The target was ribosome-binding factor A from Profftella.

Target sequence: MNQKKNTLERLSRIENQIQRDISEIIAFDIQNPIINIITITEVKITLDYSYAKIFFTTFNKDISIKNILDNLSKAKNYIRFKLSKKLHIHTLPILNFFYDNSIENAMMISKLIDGVLNKNTNN

Starting nanobody, numbered sequentially along the chain: EVQLAESGGGLVEPGGSLRLSCAASGRTIIDYSMGWGRQAPGKQRELVATITKAGLTFYVDSVKGRFTISRDNAKNTVYLQMNSLKPEDTAVYYCNAFRRDEYDGITNSWGQGTQVTVSS

Folding the sequences together gives this model.
């Protein structure tokens, strides 16, 4: 029985399309510099397509994660509307945004070894 | 569980190039973020390059512009093209796969490693 493997592959393709579409919307359709500095790293969608978890990161240190999340919360209905114009599936998911530190944390060990970080982040 | 097998390591002169391959088995890599870590003697393993399941790439500063990660989901394989190699790049290189499960927990798998030595 191969249906679970084929379903996973189909979901992953849709998730990757949503990642690209939202990245484009944020880059070109949103006039908000707080949101414009994020990178969408992953999308996870429920099997029935009703909910999408949108993971993001940023390397901009001047804007807090809380401030980004607050601005995303205010913009999410507009982002969802723009997504409806790009995505041709029967069910448009509700979007929830989450901070993704997994890639940043993995790369942080390398920066410490290279001696790039200094004491200015102690506070 | 995904199983990972690295190949392509060897001895190369400074300024030279190598291409590492990571063949995955047991599971398709389509829903995994893939990466390459390295471990030099006496140091901790560090992830130096990552490619997400959507194709987005990340590099540490020490390899930016010299290393390129890529993936071929149809062949279930990940590559690391290493150019302009330096003695400081000498390490055992490990392929990495990670994904979020349905509860957003991270599952990590590592390969057995392939030795890269940059020396004249």
């Amino acid at each position: 029985m191969n249906q679970k493997k084929n379903t996973l592959e189909r979901l992953s393709r849709i998730e990757n399309q949503i990642q690209r579409d939202i990245s484009e919307i944020i880059a070109f359709d949103i006039q908000n510099p707080i949101i414009n500095i994020i990178t969408i790293t992953e999308v996870k969608i429920t099997l029935d397509y009703s909910y999408a978890k949108i993971f993001f990161t940023t390397f901009n240190k001047d804007i807090s994660i809380k401030n980004i999340l607050d601005n995303l919360s205010k913009a999410k209905n507009y982002i969802r509307f723009k997504l409806s114009k790009k995505l041709h599936i029967h069910t448009l998911p509700i979007l929830n945004f989450f901070y993704d530190n997994s890639i940043e944390n993995a790369m942080m060990i390398s920066k410490l070894i290279d001696g790039v970080l200094n004491k200015n982040t102690n506070n | 569980e995904v199983q990972l097998a690295e190949s392509g390591g060897g001895l190369v002169e400074p300024g030279g190039s190598l291409r590492l391959s990571c063949a995955a088995s047991g599971r398709t890599i389509i829903d995994y973020s893939m990466g390459w870590g390295r471990q030099a003697p006496g140091k901790q393993r560090e992830l130096v390059a990552t490619i997400t399941k959507a194709g987005l790439t990340f590099y540490v500063d020490s390899v930016k512009g010299r290393f390129t990660i890529s993936r071929d989901n149809a062949k279930n394989t990940v590559y690391l093209q290493m150019n302009s190699l330096k003695p400081e790049d000498t390490a055992v290189y490990y392929c990495n796969a990670f994904r979020r499960d349905e509860y957003d927990g991270i599952t990590n798998s590592w390969g057995q490693g392939t030795q890269v030595t940059v020396s004249s």

All structures and changes in binding described here were computed, not measured.

## Variant 1

Changing Tyr59 to Ile in CDR2 and Asp101 to Phe in CDR3 was predicted to weaken binding relative to the starting design. Tyr59 had only grazed target Met107, while Asp101 had made a backbone hydrogen bond to target Lys44. The variant could not be placed reliably on the target, and neither substitution could be singled out.

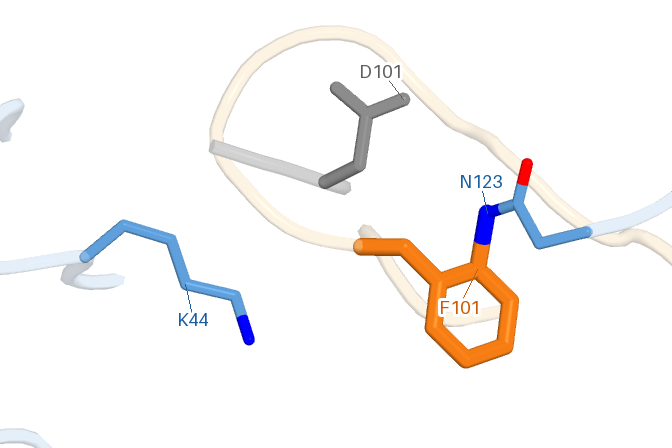
Asp101 to Phe is shown with the old side chain in gray, the new one in orange and target Lys44 and Asn123 in blue. In every panel, a dashed line is a polar contact in that particular model; the discussion ignores those that don't recur across predictions.

## Variant 2

Predicted affinity was lower with Thr28 to Asp in CDR1 and Asp104 to Pro in CDR3. Thr28 had lacked a steady contact, but Asp104 had formed salt bridges with target Lys44 and Lys53. Proline has no charge and restricts the backbone, which may have mattered, although no dependable model of the complex emerged.

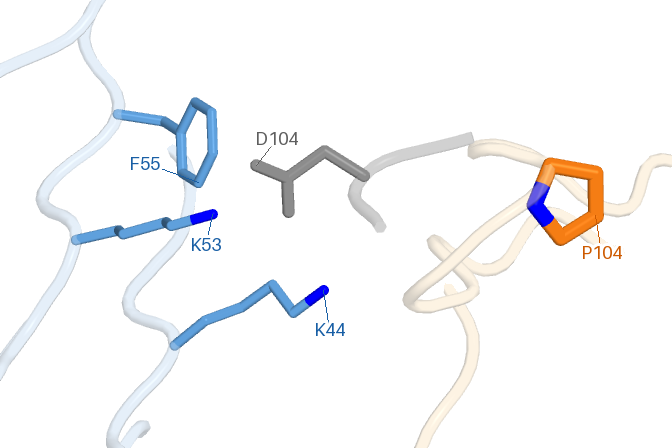
Asp104 to Pro is overlaid on the earlier pose, beside target Lys44, Lys53 and Phe55.

## Variant 3

The single CDR3 substitution Glu102 to Ala was predicted to destabilize the complex. Glu102 had made only marginal contact with target Lys44, and the variant's pose was uncertain. A nearby negative charge may have suited that lysine, but the contacts offered little explanation.

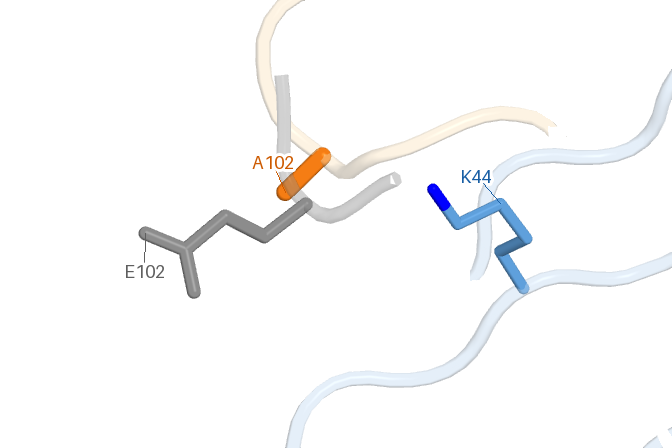
Glu102 to Ala is overlaid on the earlier pose, near target Lys44.

## Variant 4

Arg100 to Lys, in CDR3, was predicted to weaken binding greatly. The arginine had lain against target strand residues Glu42, Lys44 and Phe55 and formed salt bridges with target Glu42 and Asp100. Lysine kept the charge but gave no reliable pose, suggesting that the site needed arginine's flat guanidinium group, which can bridge carboxylates and rest against an aromatic ring.

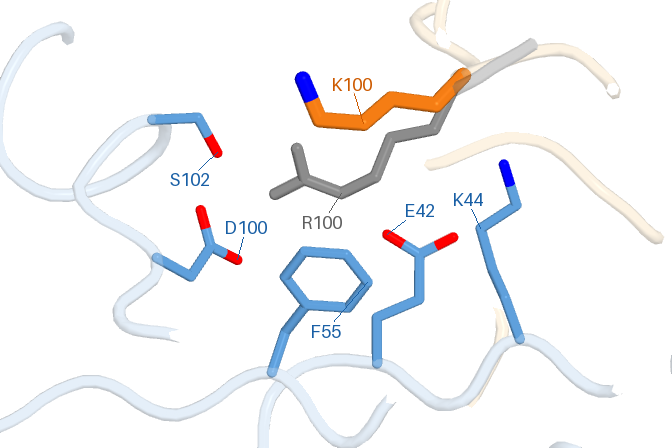
Arg100 to Lys is overlaid on the earlier pose, among target Glu42, Lys44, Phe55 and Asp100.

## Variant 5

Ile30 to Lys and Asp31 to Val, both in CDR1, left predicted affinity about the same. Ile30 had packed against target Glu9 and made a backbone hydrogen bond to target Ser12; Lys30 instead formed a salt bridge with Glu9. Val31 lost the contact Asp31 had made with target Leu8. Binder framework residues Gln39, Gln44 and Arg45 also reached target Asp114, Lys111 and Ser110, respectively. Gains and losses apparently balanced, and the starting design remained the running best.

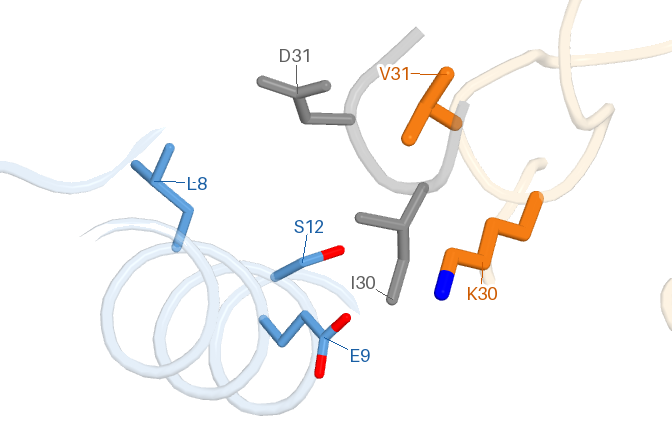
Ile30 to Lys and Asp31 to Val are shown with target Leu8, Glu9 and Ser12.

## Variant 6

A variant combining Thr28 to Glu in CDR1 with Ala54 to Ser in CDR2 was predicted to bind worse. Thr28 had had no steady partner, whereas Ala54 had sat against target helix residues Asn16 and Gln19. A hydroxyl may have fitted poorly there, but the pose was unresolved and the glutamate could also have contributed.

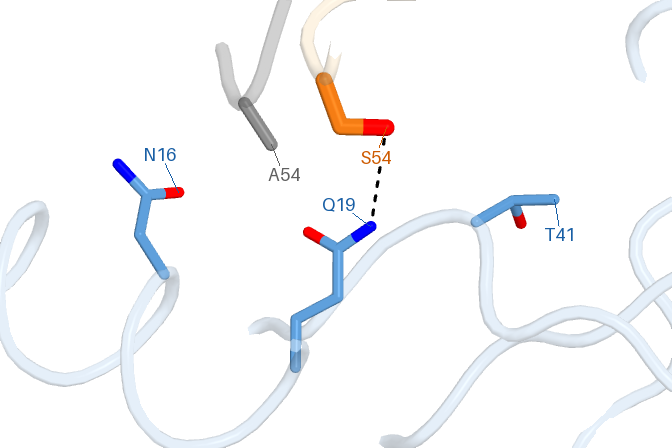
Ala54 to Ser is shown with target Asn16, Gln19 and Thr41.

## Variant 7

Ala54 to Gln with Arg100 to Asn lowered predicted affinity. Glutamine added bulk where alanine had met target Asn16 and Gln19, and the short, neutral asparagine could not reproduce the salt bridges to target Glu42 and Asp100. Either might have been responsible, and the binder's placement was uncertain.

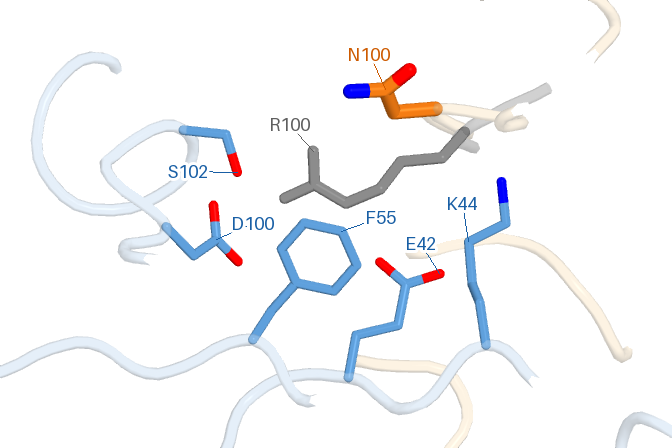
Arg100 to Asn is overlaid on the earlier pose, with target Glu42, Lys44, Phe55 and Asp100.

## Variant 8

Together, the CDR3 substitutions Asp101 to Trp and Glu102 to Asp were predicted to destabilize the complex. Both original residues had adjoined target Lys44, Asp101 through a backbone hydrogen bond and Glu102 only faintly. A bulky ring or a shortened acid may have disturbed this loop, though no trustworthy pose was obtained.

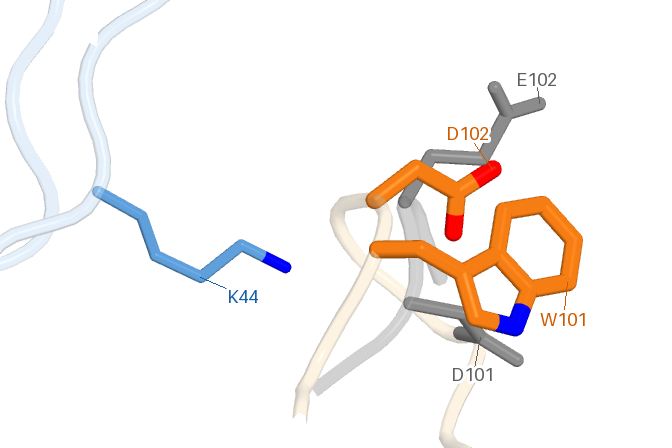
Asp101 to Trp and Glu102 to Asp are overlaid on the earlier pose, near target Lys44.

## Variant 9

With Asp31 to Ser and Arg100 to Asn, predicted affinity was much lower. Asp31 had touched target Leu8, and Arg100 had engaged target Glu42, Lys44, Phe55 and Asp100. The variant had no well-defined pose. Loss of arginine was the likelier cause given variant 4, although the serine was not tested separately.

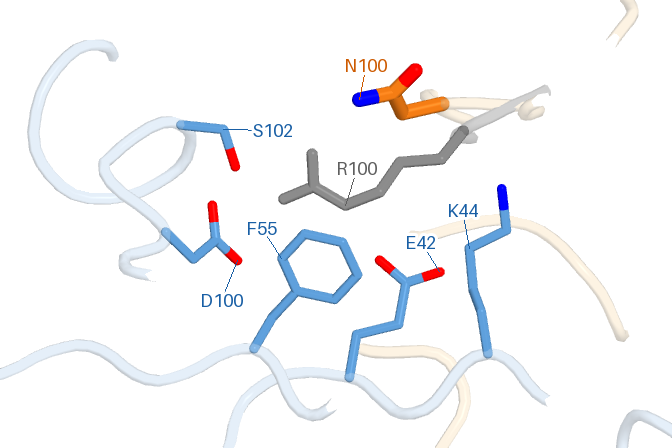
Arg100 to Asn is overlaid on the earlier pose, facing target Glu42, Lys44, Phe55 and Asp100.

## Variant 10

Asp101 to Ser and Asn108 to Asp, both in CDR3, were predicted to strengthen binding. Neither new residue contacted the target steadily, and the backbone hydrogen bond from position 101 to target Lys44 disappeared. The pose shifted: target Lys44 exchanged its salt bridge with binder Asp104 for one with binder Asp31, and binder Lys53 lost its salt bridge to target Glu42. Like charges also approached, binder Asp31 nearing target Glu15 and binder Lys53 nearing target Lys44. These mixed changes did not readily explain the gain. Both substitutions entered the running best.

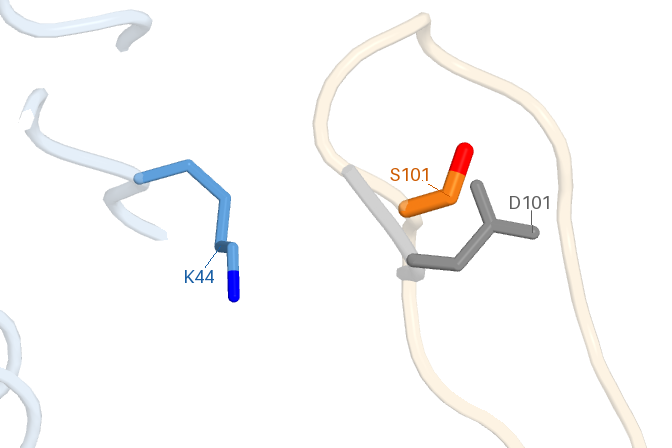
Asp101 to Ser is shown with target Lys44.

## Variant 11

The CDR2 pair Ala54 to Thr and Thr57 to Ser was predicted to bind far worse than the new running best. Ala54 had rested against target Gln19, while Thr57 had only brushed target Asp114. Branched threonine may have crowded the target helix, but this remained an inference without a reliable pose.

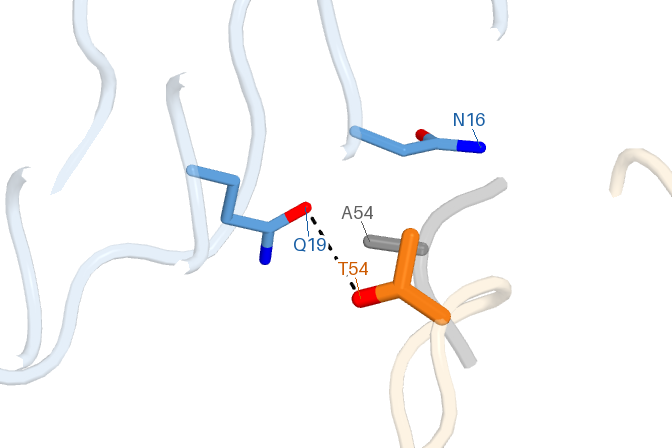
Ala54 to Thr is shown with target Asn16 and Gln19.

## Variant 12

Phe58 to Met in CDR2, combined with Arg100 to Ala, was predicted to destabilize the complex severely. Phe58 had packed against hydrophobic target residues Phe59 and Ile103, where flexible methionine might fit less snugly than a ring. Alanine removed the side chain that had engaged target Glu42, Phe55 and Asp100. The pose was uncertain, and losing arginine alone might have accounted for the result.

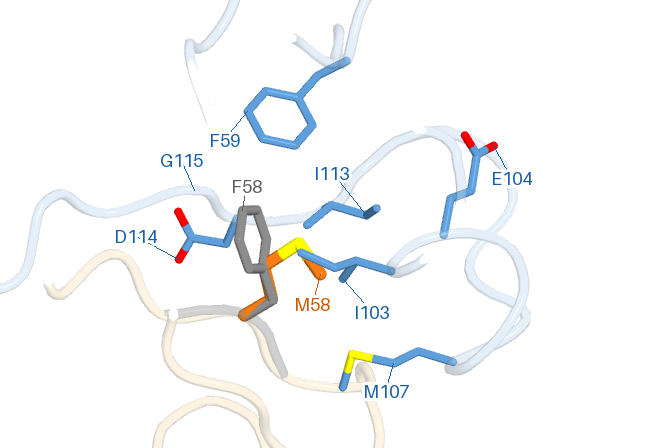
Phe58 to Met is overlaid on the earlier pose, near target Phe59, Ile103 and Met107.

## Variant 13

Predicted affinity was higher with Thr28 to Pro in CDR1 and Phe98 to Tyr in CDR3. The pose shifted, and Pro28 packed against target Glu9, which threonine had scarcely reached. Tyr98 lightly touched target Ser102, where phenylalanine had made no steady contact. Proline may have stiffened CDR1 and the hydroxyl extended the ring's reach, but their contributions were not separated. Both were carried forward.

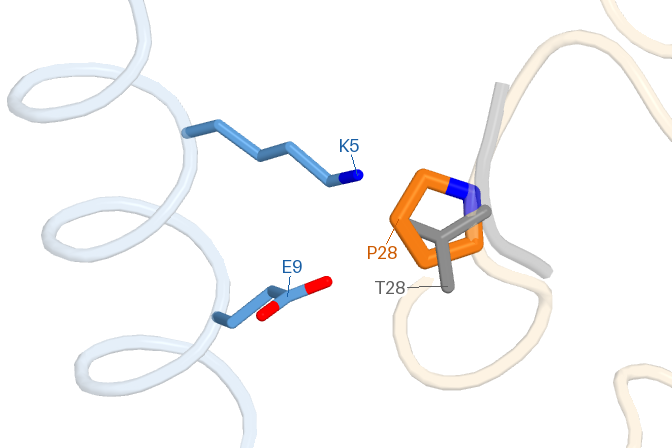
Thr28 to Pro is shown with target Lys5 and Glu9.

## Variant 14

Ala54 to Ser and Leu56 to Pro, both in CDR2, were predicted to weaken binding. Ser54 stayed against target Asn16 and Gln19 and added a hydrogen bond to Asn16. Pro56 packed against target Gln19 and Thr39, which leucine had only skimmed. Binder Thr50 and Thr52 also gained contacts with target Ile103 and Thr41, respectively. The added contacts left the loss unexplained, though strain in the loop was possible.

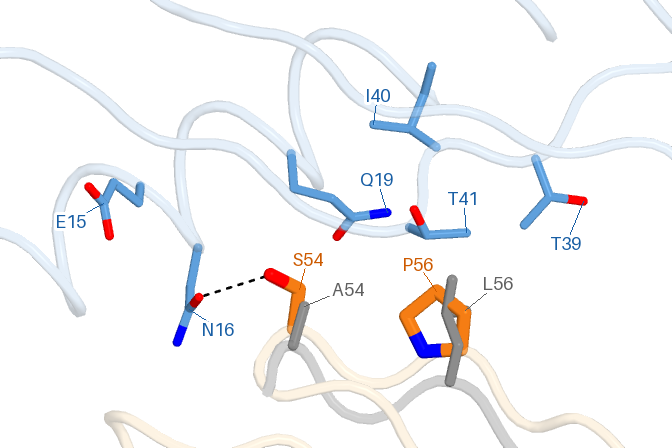
Ala54 to Ser and Leu56 to Pro are shown with target Asn16, Gln19, Thr39 and Thr41.

## Variant 15

Pairing Leu56 to Pro with Tyr59 to Thr gave a much lower predicted affinity. The binder adopted a different pose, with Pro56 against target Arg20 instead of near target Gln19 and the Thr39 to Thr41 strand. Thr59 lost tyrosine's faint contact with target Met107. Both variants containing Pro56 fared worse, hinting that proline distorted CDR2, although it was never tested alone.

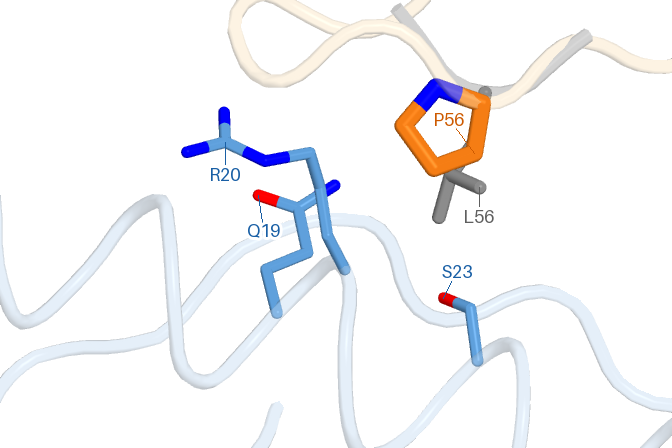
Leu56 to Pro is shown with the old binder overlaid on the new pose, near target Gln19, Arg20 and Ser23.

## Variant 16

Ile30 to Met in CDR1 and Arg99 to Asn in CDR3 were predicted to weaken binding sharply. Ile30 had packed against target Ser12 and Arg13, and Arg99 had lain close to the similarly charged target Lys44. Any relief of that repulsion was apparently outweighed, perhaps by poorer packing or an altered loop shape. The complex could not be modelled with confidence.

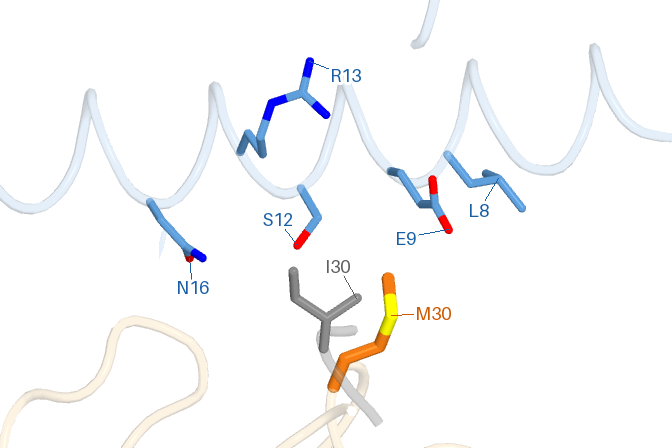
Ile30 to Met is shown with target Glu9, Ser12, Arg13 and Asn16.

## Variant 17

Ser33 to Arg, in CDR1, was predicted to strengthen binding greatly. Serine had made no steady contact, whereas arginine hydrogen-bonded to target Ser102 and packed against target Ile103. Its long chain and polar tip probably suited this mixed helical surface. In CDR2, Lys53 regained its salt bridge with target Glu42 and hydrogen-bonded to the backbone of target Val43, while Ala54 gained a backbone hydrogen bond to target Arg20. This variant became the running best.

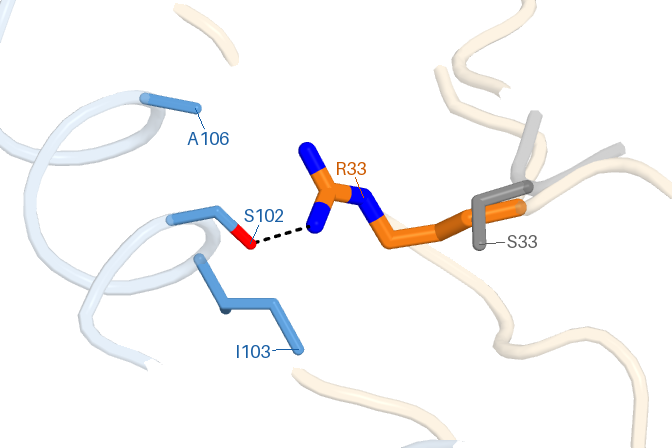
Ser33 to Arg is shown with target Ser102, Ile103 and Ala106.

## Variant 18

With Ala54 to Asn alone, the design was predicted to bind worse. Asn54 still packed against target Asn16 and Gln19 and hydrogen-bonded to Gln19, but the backbone hydrogen bond to target Arg20 was lost. Binder Lys53 stopped packing against target Asn16, and binder Ile30 traded target Arg13 for Glu9. The larger side chain probably disturbed a close fit, consistent with the losses in every variant that replaced Ala54.

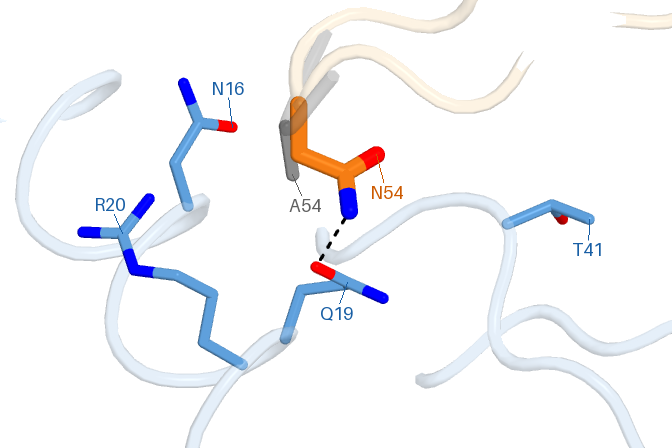
Ala54 to Asn is shown with target Asn16, Gln19, Arg20 and Thr41.

## Overall best design

Variant 17 was the overall best and was predicted to bind far better than the starting design, with a confidently modelled interface. It carried Thr28 to Pro, Ser33 to Arg, Phe98 to Tyr, Asp101 to Ser and Asn108 to Asp.

Final sequence: EVQLAESGGGLVEPGGSLRLSCAASGRPIIDYRMGWGRQAPGKQRELVATITKAGLTFYVDSVKGRFTISRDNAKNTVYLQMNSLKPEDTAVYYCNAYRRSEYDGITDSWGQGTQVTVSS

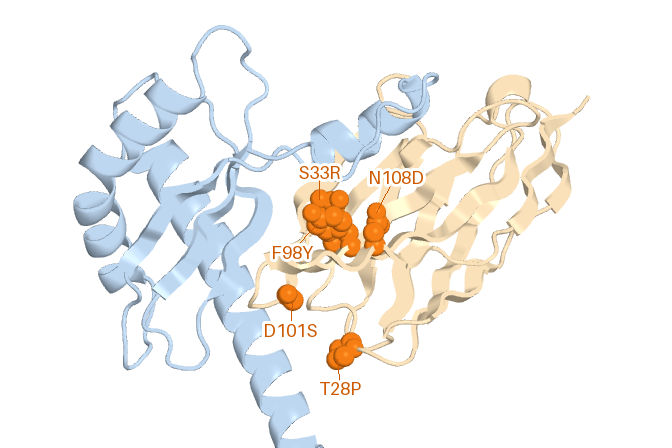
The final complex is shown with the target in pale blue, the binder in pale orange and the side chains that differ from the start as orange spheres.

## What the predictions favored

Single substitutions gave the clearest support to arginine at binder positions 100 and 33. Arg100 engaged target Glu42, Asp100 and Phe55, while Arg33 reached target Ser102 and Ile103. They also favored a small alanine at position 54, against target Asn16 and Gln19, and glutamate over alanine at position 102.

Other preferences rested on modelled contacts or paired substitutions. Binder Lys53 supplied positive charge to target Glu15 and Glu42, while binder Asp31 and Asp104 supplied negative charge to target Lys44 and Lys53, respectively. Nonpolar Pro28 and Ile30 lay along the target helix from Lys5 to Arg13, and Tyr98 met target Ser102. Binder Phe58, Leu47 and Val60 covered the hydrophobic surface of target Phe59, Ile103, Ala106 and Met107.

The predictions argued against replacing binder Arg100, even with lysine, and against larger or polar residues at position 54, even when they added a hydrogen bond. More tentatively, they disfavored proline at binder positions 56 and 104, acidic residues at 28 and large aromatic side chains at 101.